# Side-chain swaps in a nanobody designed against gpa-13

The target was guanine nucleotide-binding protein alpha-13 subunit (gpa-13) from Caenorhabditis briggsae: GCNSSSLNKLQVPEVRASRSNTPASQKSSDQSYSHIRLLLLGSAESGKTTVLEQVRLLYKQHFTESEYFHRRAFIYHNIFKCIKSLCRAMKMSDIGFADPINMGRSQSIIADEENHYGIFSKELAEKIKCIWADKSMQSLYARRSQFNLNDSAAYFLNNLDKINTLDYKPSDRDLIMAYVPTCGVQNVIFTASNQSFQLFDIGGQKIDRRKWATQYEGIDAIFFCLAISEYDQKMNEDMVTNRLDDALKLLETISEEPMFATTPIYLFLNEIDVFCEKLDVIPLSNYRKDFPGGDQDDALDFMENLAVAALGKRDKSLYRVYRCIAIDTQMMAELLSTVFKDIMKRKR

The starting binder was a 127-residue nanobody: EVQLVESGGGVVQPGGSLRLSCAASGFTFSSYALYWYRQAAGIERELIASISSGGRTNYVDSVKGRFTISRDNSENTMYLQMNSLRAEDTGLYYCARAPYGSSRTAFKLSGTSYDYWGQGTLVTVSS

The predicted pose of the binder on its target:
């Protein structure tokens, strides 16, 4: 959604009534249905939840009314967190608002500690609209890659009037653009190319990584999402650990896990649009001394090589690497079709 | 819906020049590598030039130094400037785009329904 990477760390109350998904620990004794079982991994900010939502959209999985309600709440929350993040960035930059009245509005937004899971009051909606419309804010937003923001923020902020109504129901595009934390274990059963698949997403549950292999026996392939735009970002938990390094270490751990020794890993190098825009103003060499320099294509090749290196000694036949923009539905439709066909070919 | 529309073909004398255009829609143009192919009568389509999302170009030997591929991401348009045209350059010229997410370098389309082609524009080089 309109999330920044910093927004993904906020612990939020879950607003949900029920789940329709089968638990990830369901035994392979259901093999009479011939499901190919996929495990979706990556950090909370990697875009893995967006990949799940793309699968739901592209393979026509319906949401219950309570699932729509849950997602709607997070759309309001995302909009508020996004404008708050932009207000903080404006303050840090010492750039003044074009309209001085917006300084007071901005300070009010920054000071507001509510989570805002519902329709905004007229007063709050007006503050958000006025701040967003400010010429200085628009100029700051043009540099959004420096804050690890993608196009989702403008998408929601430009549509606030439609969204801020009592009868608003999220569209398919709204669901893709929004960040909604995965609570619990979710799975989606779908059909692609006449083959049934089951995709498991391990959300915000506190599952010990040492228990992954024993809980998810029979996994046919792993989808691993990695946000390459995070090369300049630190973990909110300690403000020291580089987010990209942490994600690469997780990938290494998965690749070395004995239970997954023969399990193909499909790497999704996500946020290539943010990455490429960021390169113009935040040189990769400032954070990766091993980067030899070069143009945008060289930087993308370097990041791909870095991810492959994290796989260690894994046989080349047991991984594939894809560059993607998870919020781009056309791109993801093409990519996922290719991935599912590759997986089916392996199972023969 | 992904669409690619070529224009700019025509009849030209040997040694002449033409500039082909490929207008694109239905996808994030700036994120994709793009390709020019040509097809002479009775021959399979052949790759002649490619341009990466970042503007890196590549050419087959038969057109190097004579053809220049370029892109304008603000207009969602790719171009092929063809100079010093020869009779063997006669053919139907296609712009093409492969599915995204394949390996980092690919000179070949995937052969699937996610390879998108334009309708082609005819170039005839004759005196």
């Amino acid at each position: 959604g309109c999330n920044s990477s910093s927004l993904n760390k906020l612990q939020v109350p879950e607003v949900r009534a029920s789940r329709s998904n089968t638990p990830a620990s369901q035994k392979s004794s259901d093999q009479s249905y011939s499901h190919i079982r996929l495990l979706l991994l990556g950090s909370a900010e990697s875009g893995k939840t967006t990949v799940l939502e793309q699968v739901r959209l592209l393979y026509k999985q319906h949401f219950t009314e309570s699932e729509y309600f849950h997602r709607r709440a997070f759309i309001y929350h995302n909009i508020f967190k996004c404008i708050k993040s932009l207000c903080r960035a404006m303050k840090m930059s010492d750039i003044g608002f074009a309209d001085p009245i917006n300084m007071g509005r901005s300070q009010s937004i920054i000071a507001d500690e509510e989570n805002h899971y519902g329709i905004f009051s007229k007063e709050l909606a007006e503050k958000i609209k006025c701040i967003w419309a400010d010429k200085s804010m628009q100029s700051l937003y043009a540099r959004r890659s420096q804050f690890n923001l993608n196009d989702s923020a403008a998408y929601f902020l430009n549509n606030l009037d439609k969204i801020n109504t009592l009868d608003y129901k999220p569209s398919d595009r709204d669901l893709i653009m929004a960040y909604v934390p995965t609570c619990g274990v979710q799975n989606v059963i779908f059909t692609a190319s006449n083959q049934s698949f089951q995709l498991f997403d391990i959300g915000g549950q506190k599952i010990d990584r040492r228990k992954w292999a024993t809980q998810y026996e029979g996994i046919d392939a792993i989808f691993f999402c990695l946000a390459i735009s995070e090369y300049d970002q630190k973990m909110n938990e300690d403000m020291v650990t580089n987010r990209l390094d942490d994600a690469l270490k997780l990938l290494e751990t998965i690749s070395e896990e004995p239970m997954f020794a023969t399990t193909p890993i499909y790497l999704f190098l996500n946020e290539i649009d943010v990455f490429c825009e960021k390169l113009d103003v935040i040189p990769l060499s400032n954070y990766r001394k091993d980067f030899p320099g070069g143009d945008q294509d060289d930087a993308l090749d370097f990041m791909e090589n870095l991810a492959v290196a994290a796989l260690g000694k894994r046989d080349k036949s047991l991984y594939r690497v894809y560059r993607c923009i998870a919020i781009d539905t056309q791109m993801m439709a093409e990519l996922l079709s290719t991935v599912f066909k590759d997986i089916m070919k392996r199972k023969r | 819906e992904v669409q690619l529309v070529e224009s700019g073909g025509g009849v030209v004398q040997p040694g002449g020049s033409l500039r082909l255009s490929c207008a694109a829609s239905g996808f994030t143009f700036s994120s994709y590598a793009l390709y020019w192919y040509r097809q002479a009568a009775g021959i399979e389509r052949e790759l002649i030039a490619s341009i990466s999302s970042g503007g890196r170009t590549n050419y087959v030997d038969s057109v190097k130094g004579r053809f220049t591929i370029s892109r304008d991401n603000s207009e969602n348009t790719m171009y092929l400037q063809m100079n010093s045209l020869r009779a063997e350059d006669t053919g139907l010229y296609y712009c093409a785009r492969a599915p995204y997410g394949s390996s980092r370098t690919a000179f070949k389309l995937s052969g699937t329904s996610y390879d998108y082609w334009g309708q082609g524009t005819l170039v005839t080089v004759s005196s």

Numbering is sequential along each chain and follows no antibody scheme; every residue mentioned with a number above 127 belongs to the target. All structures were computed, and each effect rests on a model's assessment of the predicted interface, with nothing measured.

The site was largely acidic. It combined an aspartate cluster (Asp295, Asp297, Asp298), further carboxylates (Asp273, Glu304, Asp328, Glu334), a strand carrying Val321, Tyr322 and Arg323, and the nonpolar Ile325, Met331 and Leu335.

In the starting binder, CDR2 met the cluster: Arg56 formed salt bridges with its aspartates, and Ser52 hydrogen-bonded to Asp297. In CDR1, Thr28 and Tyr32 bonded to target Asp328 and Glu334, respectively. In CDR3, Arg97 paired with Glu334, Tyr100 and Tyr114 rested against the target, and Arg104 lay near the like-charged Arg323.

## Trial 1: Arg56Ser, Tyr100Ser and Lys108Glu

Combining Arg56Ser in CDR2 with Tyr100Ser and Lys108Glu in CDR3 was predicted to be severely damaging. Arg56 had engaged the aspartate cluster, Tyr100 had lain against target Arg323, Cys324 and Met331, and Lys108 had lacked a stable partner. The variant could not be placed reliably, so its contacts were unknown. Removing salt bridges while making the binder more negative plausibly suited this acidic site poorly, although no swap was isolated. The starting design remained the running best.

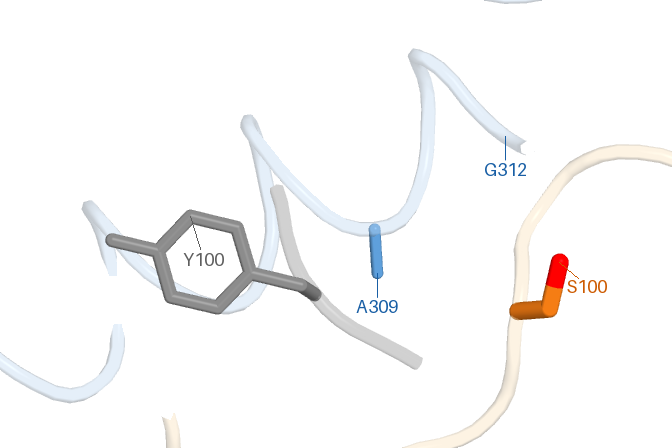
Tyr100Ser near target Ala309 and Gly312, with the old binder laid onto the new pose (old side chain gray, new one orange, target residues blue). Here and below, any dashes link polar atoms that lie close in one sampled model; some don't hold up in repeat predictions, and the text doesn't count them.

## Trial 2: Ser31Tyr, Ala33Trp, Tyr100Ser, Ser103Thr and Lys108Gln

Ser31Tyr and Ala33Trp in CDR1, together with Tyr100Ser, Ser103Thr and Lys108Gln in CDR3, were predicted to be strongly advantageous. Where Ser31 had only grazed the target, the larger Tyr31 settled against Asp273 and Ile325. Ser100 gave up the tyrosine's contacts with Arg323 and Cys324, kept Met331 and hydrogen-bonded to Glu334. Thr103, unlike the serine it replaced, bonded to Glu304 and fitted against target Val321, Tyr322 and Arg323. Positions 33 and 108 made no consistent contact before or after.

Binder Gly101 also gained a main-chain hydrogen bond to the backbone of Arg323, while Tyr32 and Tyr114 released Glu334. A smaller residue at 100 may have let CDR3 approach the strand, but the gain could not be assigned to one swap. All five entered the running best.

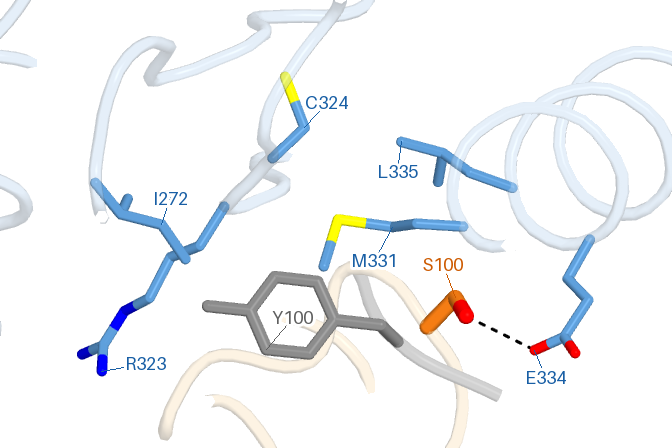
Tyr100Ser with target Ile272, Arg323, Cys324, Met331, Glu334 and Leu335.

## Trial 3: Tyr31Trp, Phe107Trp and Ser113Glu

Tyr31Trp in CDR1, with Phe107Trp and Ser113Glu in CDR3, was predicted to be tolerated. Trp31 kept the contacts with target Asp273 and Ile325 and extended to Cys276, suggesting room for either aromatic ring. Positions 107 and 113 stayed unengaged. Binder Arg104 gained packing against Glu304, and Ser100 lost its packing against Glu334. None of the swaps was retained.

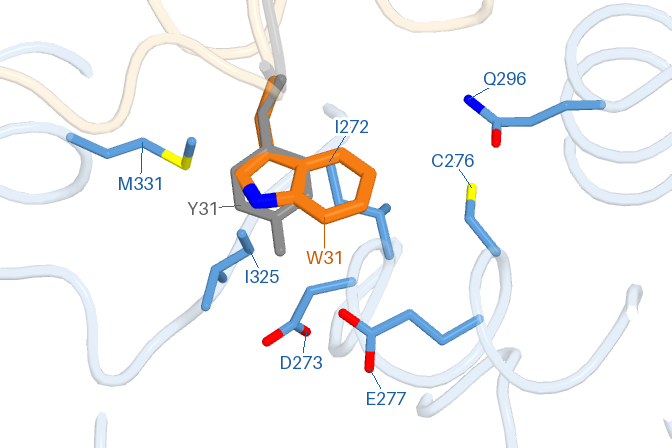
Tyr31Trp with nearby target residues, including Asp273, Cys276, Ile325 and Met331.

## Trial 4: Ser113Glu

On its own, Ser113Glu in CDR3 was predicted to be neutral. Neither side chain held onto the target. Elsewhere, binder Thr103 lost its hydrogen bond to Glu304 and its packing against Arg323, while Arg104 gained a backbone hydrogen bond to Glu304, perhaps in compensation. The running best was unchanged.

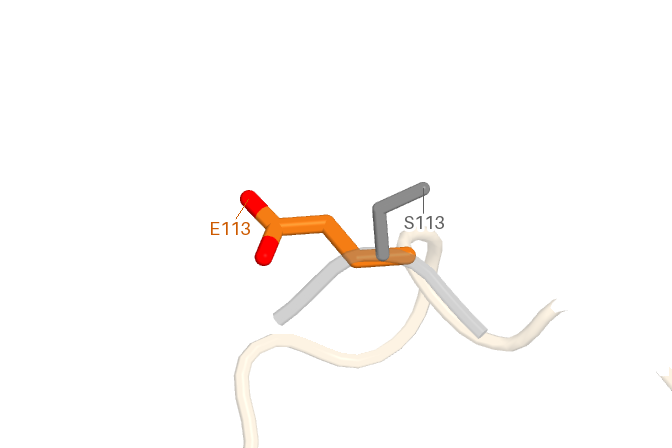
Ser113Glu, with no target residue near enough to draw.

## Trial 5: Tyr32Trp and Ser52Asn

The pairing of Tyr32Trp in CDR1 and Ser52Asn in CDR2 was predicted to be highly damaging. Tyr32 had rested on target Met331, and Ser52 had hydrogen-bonded to Asp297. No dependable arrangement of the complex emerged after the swaps. Both enlarged residues already touching the target, so crowding was a possible cause, at either position or both. The pair was discarded.

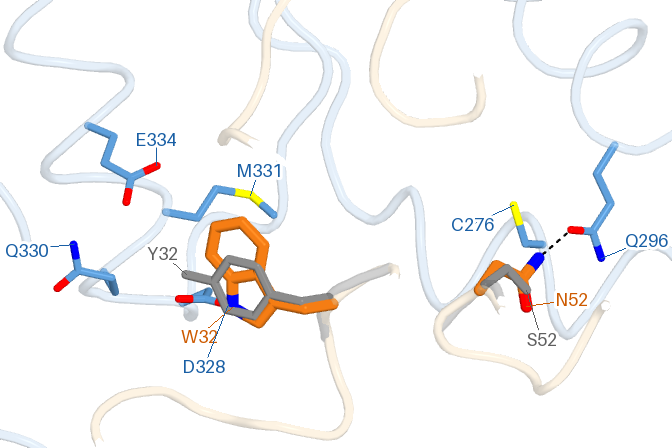
Tyr32Trp and Ser52Asn, with the old binder superposed on the new pose and target residues including Gln296, Asp328, Met331 and Glu334.

## Trial 6: Trp33Ala and Ser102Tyr

Trp33Ala in CDR1 and Ser102Tyr in CDR3 were together predicted to be slightly damaging. Position 33 had no firm contact in either form, and Tyr102, despite its ring, only brushed target Arg323, as the serine had. Binder Tyr31 gained Met331, whereas Thr103 lost Val321. A looser fit at the strand may have mattered, but the contacts gave no clear explanation. The running best stood.

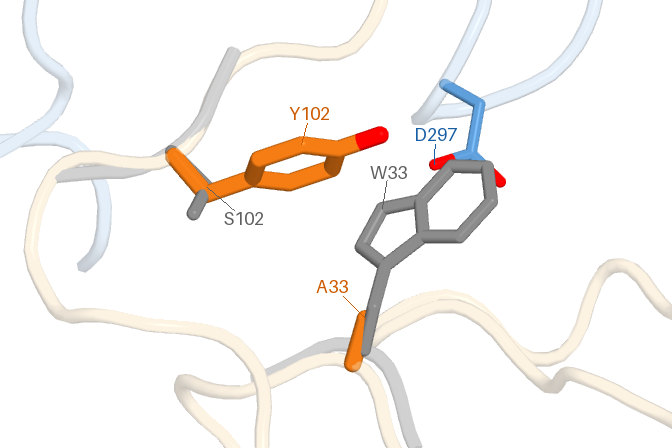
Ser102Tyr and Trp33Ala with target Asp297.

## Trial 7: Gly111Pro and Thr112Ser

The adjacent CDR3 swaps Gly111Pro and Thr112Ser were predicted to be slightly advantageous. Neither position engaged the target before or after, so contacts did not account for the gain. Proline restricts a backbone that glycine leaves flexible, but an effect on loop shape was only a conjecture. Both swaps were carried forward.

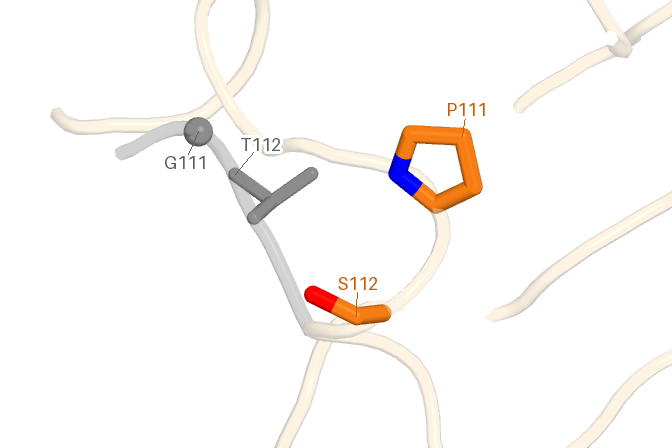
Thr112Ser and Gly111Pro, with the old binder overlaid on the new pose and no target residue close enough to show.

## Trial 8: Trp33Ala, Arg104Glu and Asp115Gln

Trp33Ala in CDR1, plus Arg104Glu and Asp115Gln in CDR3, was predicted to be tolerated. Trp33 had merely skimmed target Asp297, and Ala33 made no lasting contact. In the running best, Arg104 formed a salt bridge with Glu304 and hydrogen bonds to Asn305 and the Asp301 backbone; Glu104 kept none of these. Conversely, Gln115 removed a negative charge beside Glu334 and bonded to that residue's backbone and to Thr338.

Binder Tyr31, Ser53 and Tyr116 gained contacts with Met331, Gln296 and Gln330, respectively, while Thr28 lost its bond to Asp328. Gains and losses may have cancelled, and the swaps were not kept.

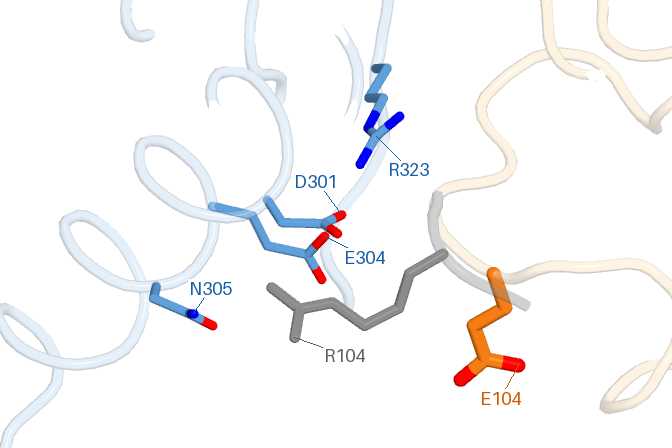
Arg104Glu with target Asp301, Glu304, Asn305 and Arg323.

## Trial 9: Ser50Gly and Pro111Gly

A neutral effect was predicted for Ser50Gly in CDR2 with Pro111Gly in CDR3. Neither position had a stable target partner in either form. Binder Ser100 lost Leu335, and Arg104 exchanged its Asp301 contacts for packing against Glu304. Glycine returned to position 111 without evident cost, which argued against a strict need for proline. The running best nevertheless kept Ser50 and Pro111.

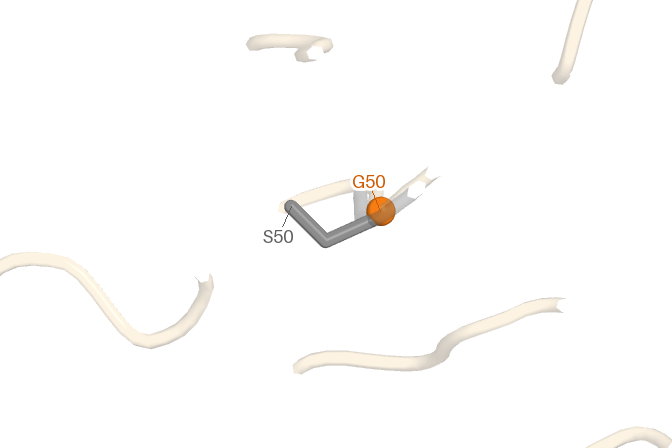
Ser50Gly, with no target residue within drawing range.

## Trial 10: Tyr31Trp and Asp115Gln

Tyr31Trp in CDR1 and Asp115Gln in CDR3 were predicted to be tolerated as a pair. Trp31 again added target Cys276 to Asp273 and Ile325. Gln115 removed the like-charge pairing with Glu334, but this time made only glancing contact with it and Thr338. Binder Arg104 gained a salt bridge to Asp301 and a backbone hydrogen bond to Glu304. The added contacts brought no clear benefit, and neither swap was adopted.

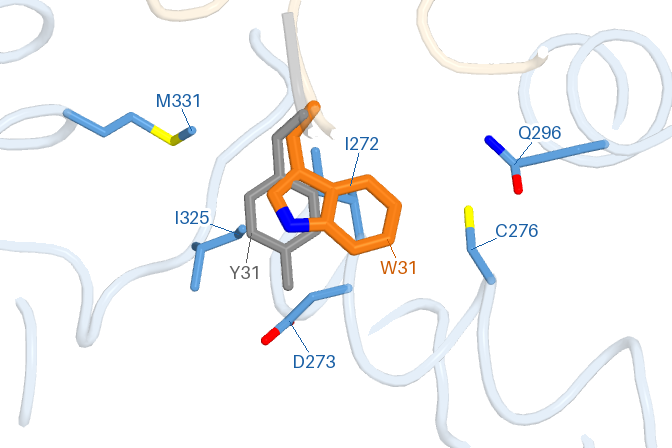
Tyr31Trp with target Ile272, Asp273, Cys276, Gln296, Ile325 and Met331.

## Trial 11: Thr103Met

The single CDR3 swap Thr103Met was predicted to be damaging. Threonine had nestled against target Glu304, Val321, Tyr322 and Arg323, whereas methionine retained only Glu304 and Val321. The neighbouring Arg104 lost its hold on Asp301, although Tyr31 gained Met331. The short, branched threonine probably fitted the strand more closely than a long, flexible chain could, and it stayed in the running best.

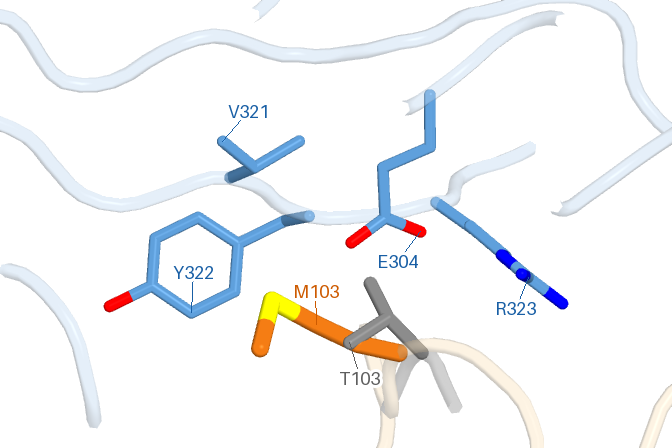
Thr103Met with target Glu304, Val321, Tyr322 and Arg323.

## Trial 12: Trp33Ala and Ser113Glu

Together, Trp33Ala in CDR1 and Ser113Glu in CDR3 were predicted to be slightly advantageous. Alanine gave up the tryptophan's marginal contact with target Asp297, and position 113 remained unengaged. Elsewhere, binder Tyr31 gained Asp328 and Met331, Ser53 bonded to Gln296, and Arg104 lost Asp301 and Asn305.

Tyr31 reached Met331 in every trial containing Trp33Ala, hinting that removing the bulky ring let CDR1 resettle. Those trials differed in outcome, however, and Ser113Glu alone had been neutral in an earlier background, so neither swap could take the credit. Both joined the running best.

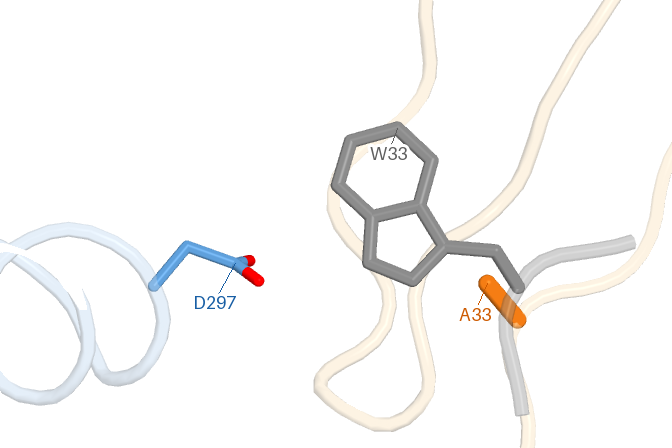
Trp33Ala with target Asp297.

## Trial 13: Ser52His

In CDR2, Ser52His was predicted to be damaging. Histidine preserved the hydrogen bond to target Asp297 and added packing against it. However, binder Ser53 lost its bond to Gln296, and both Thr28 and Tyr31 lost Asp328. The larger residue apparently kept its own partner at the expense of nearby contacts, a reading also compatible with the Ser52Asn variant in trial 5. Ser52 was retained.

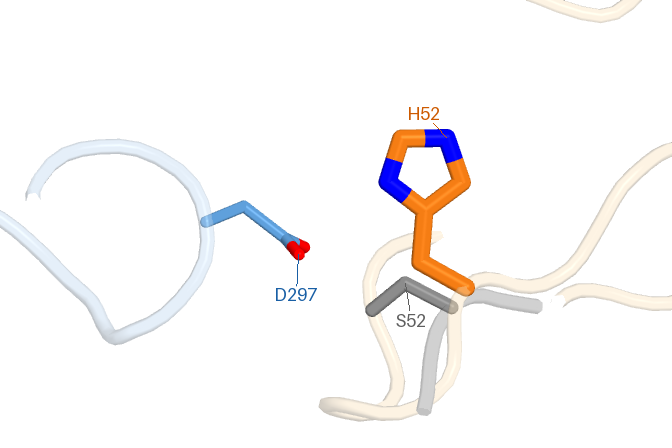
Ser52His with target Asp297.

## Trial 14: Ser30Arg and Asn58Tyr

Ser30Arg in CDR1 with Asn58Tyr in CDR2 was predicted to be neutral. Neither position contacted the target consistently before or after, so the added positive charge found no acidic partner. Binder Tyr31 gained a hydrogen bond to Glu277 but lost Asp328 and Met331, and Thr103 lost Val321. The running best did not change.

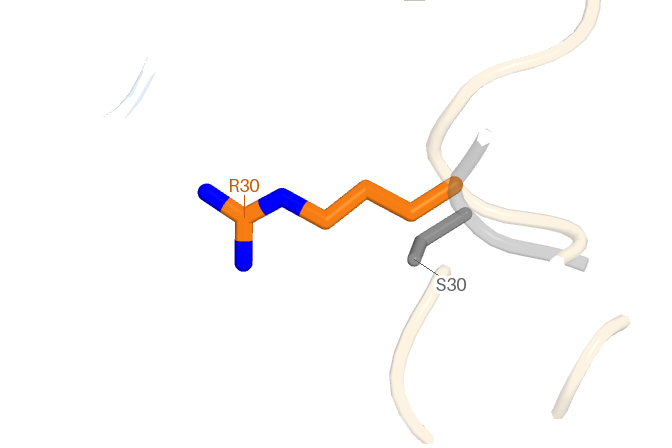
Ser30Arg, with no target residue close enough to appear.

## The overall best design

The design from trial 12 was the overall best, predicted to be far better than the start and modelled with a confident interface. It carried Ser31Tyr, Tyr100Ser, Ser103Thr, Lys108Gln, Gly111Pro, Thr112Ser and Ser113Glu, with position 33 restored to alanine.

Its sequence was: EVQLVESGGGVVQPGGSLRLSCAASGFTFSYYALYWYRQAAGIERELIASISSGGRTNYVDSVKGRFTISRDNSENTMYLQMNSLRAEDTGLYYCARAPSGSTRTAFQLSPSEYDYWGQGTLVTVSS

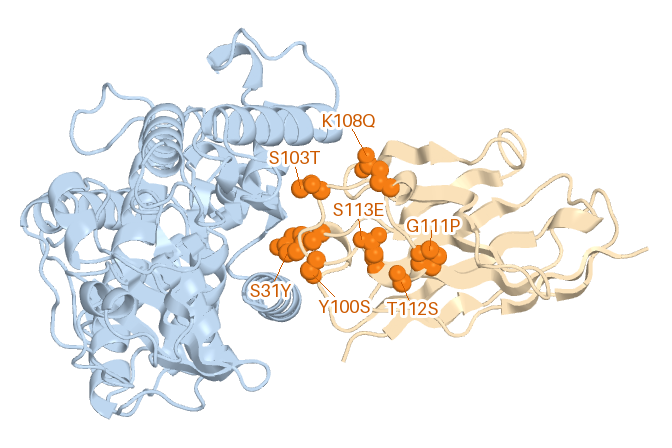
The whole final complex, with the target pale blue, the binder pale orange and side chains differing from the start as orange spheres.

## What the target wants from a binder

The predictions favored contacts from all three loops. In CDR1, they favored an aromatic residue at 31, either tyrosine or tryptophan, against target Asp273 and Ile325, with Tyr32 on Met331. In CDR2, they favored the positive Arg56 at the aspartate cluster and a small hydrogen-bonding residue, Ser52, at Asp297. In CDR3, the preferred arrangement placed Arg97 and a small, polar Ser100 at Glu334, the Gly101 backbone against that of Arg323, and a compact Thr103 along the target strand.

The clearest things to avoid were larger side chains at close-fitting positions, as His52 and Met103 each showed alone. Removing Arg56 and enlarging Tyr32 were also suspect, although tested only in combinations. Binder positions 30, 50, 58, 104, 107, 113 and 115 accepted swaps with little net predicted effect, mostly in company with others. Overall, the predictions favored preserving the joint fit of the loops over adding bulk or contacts at any one position.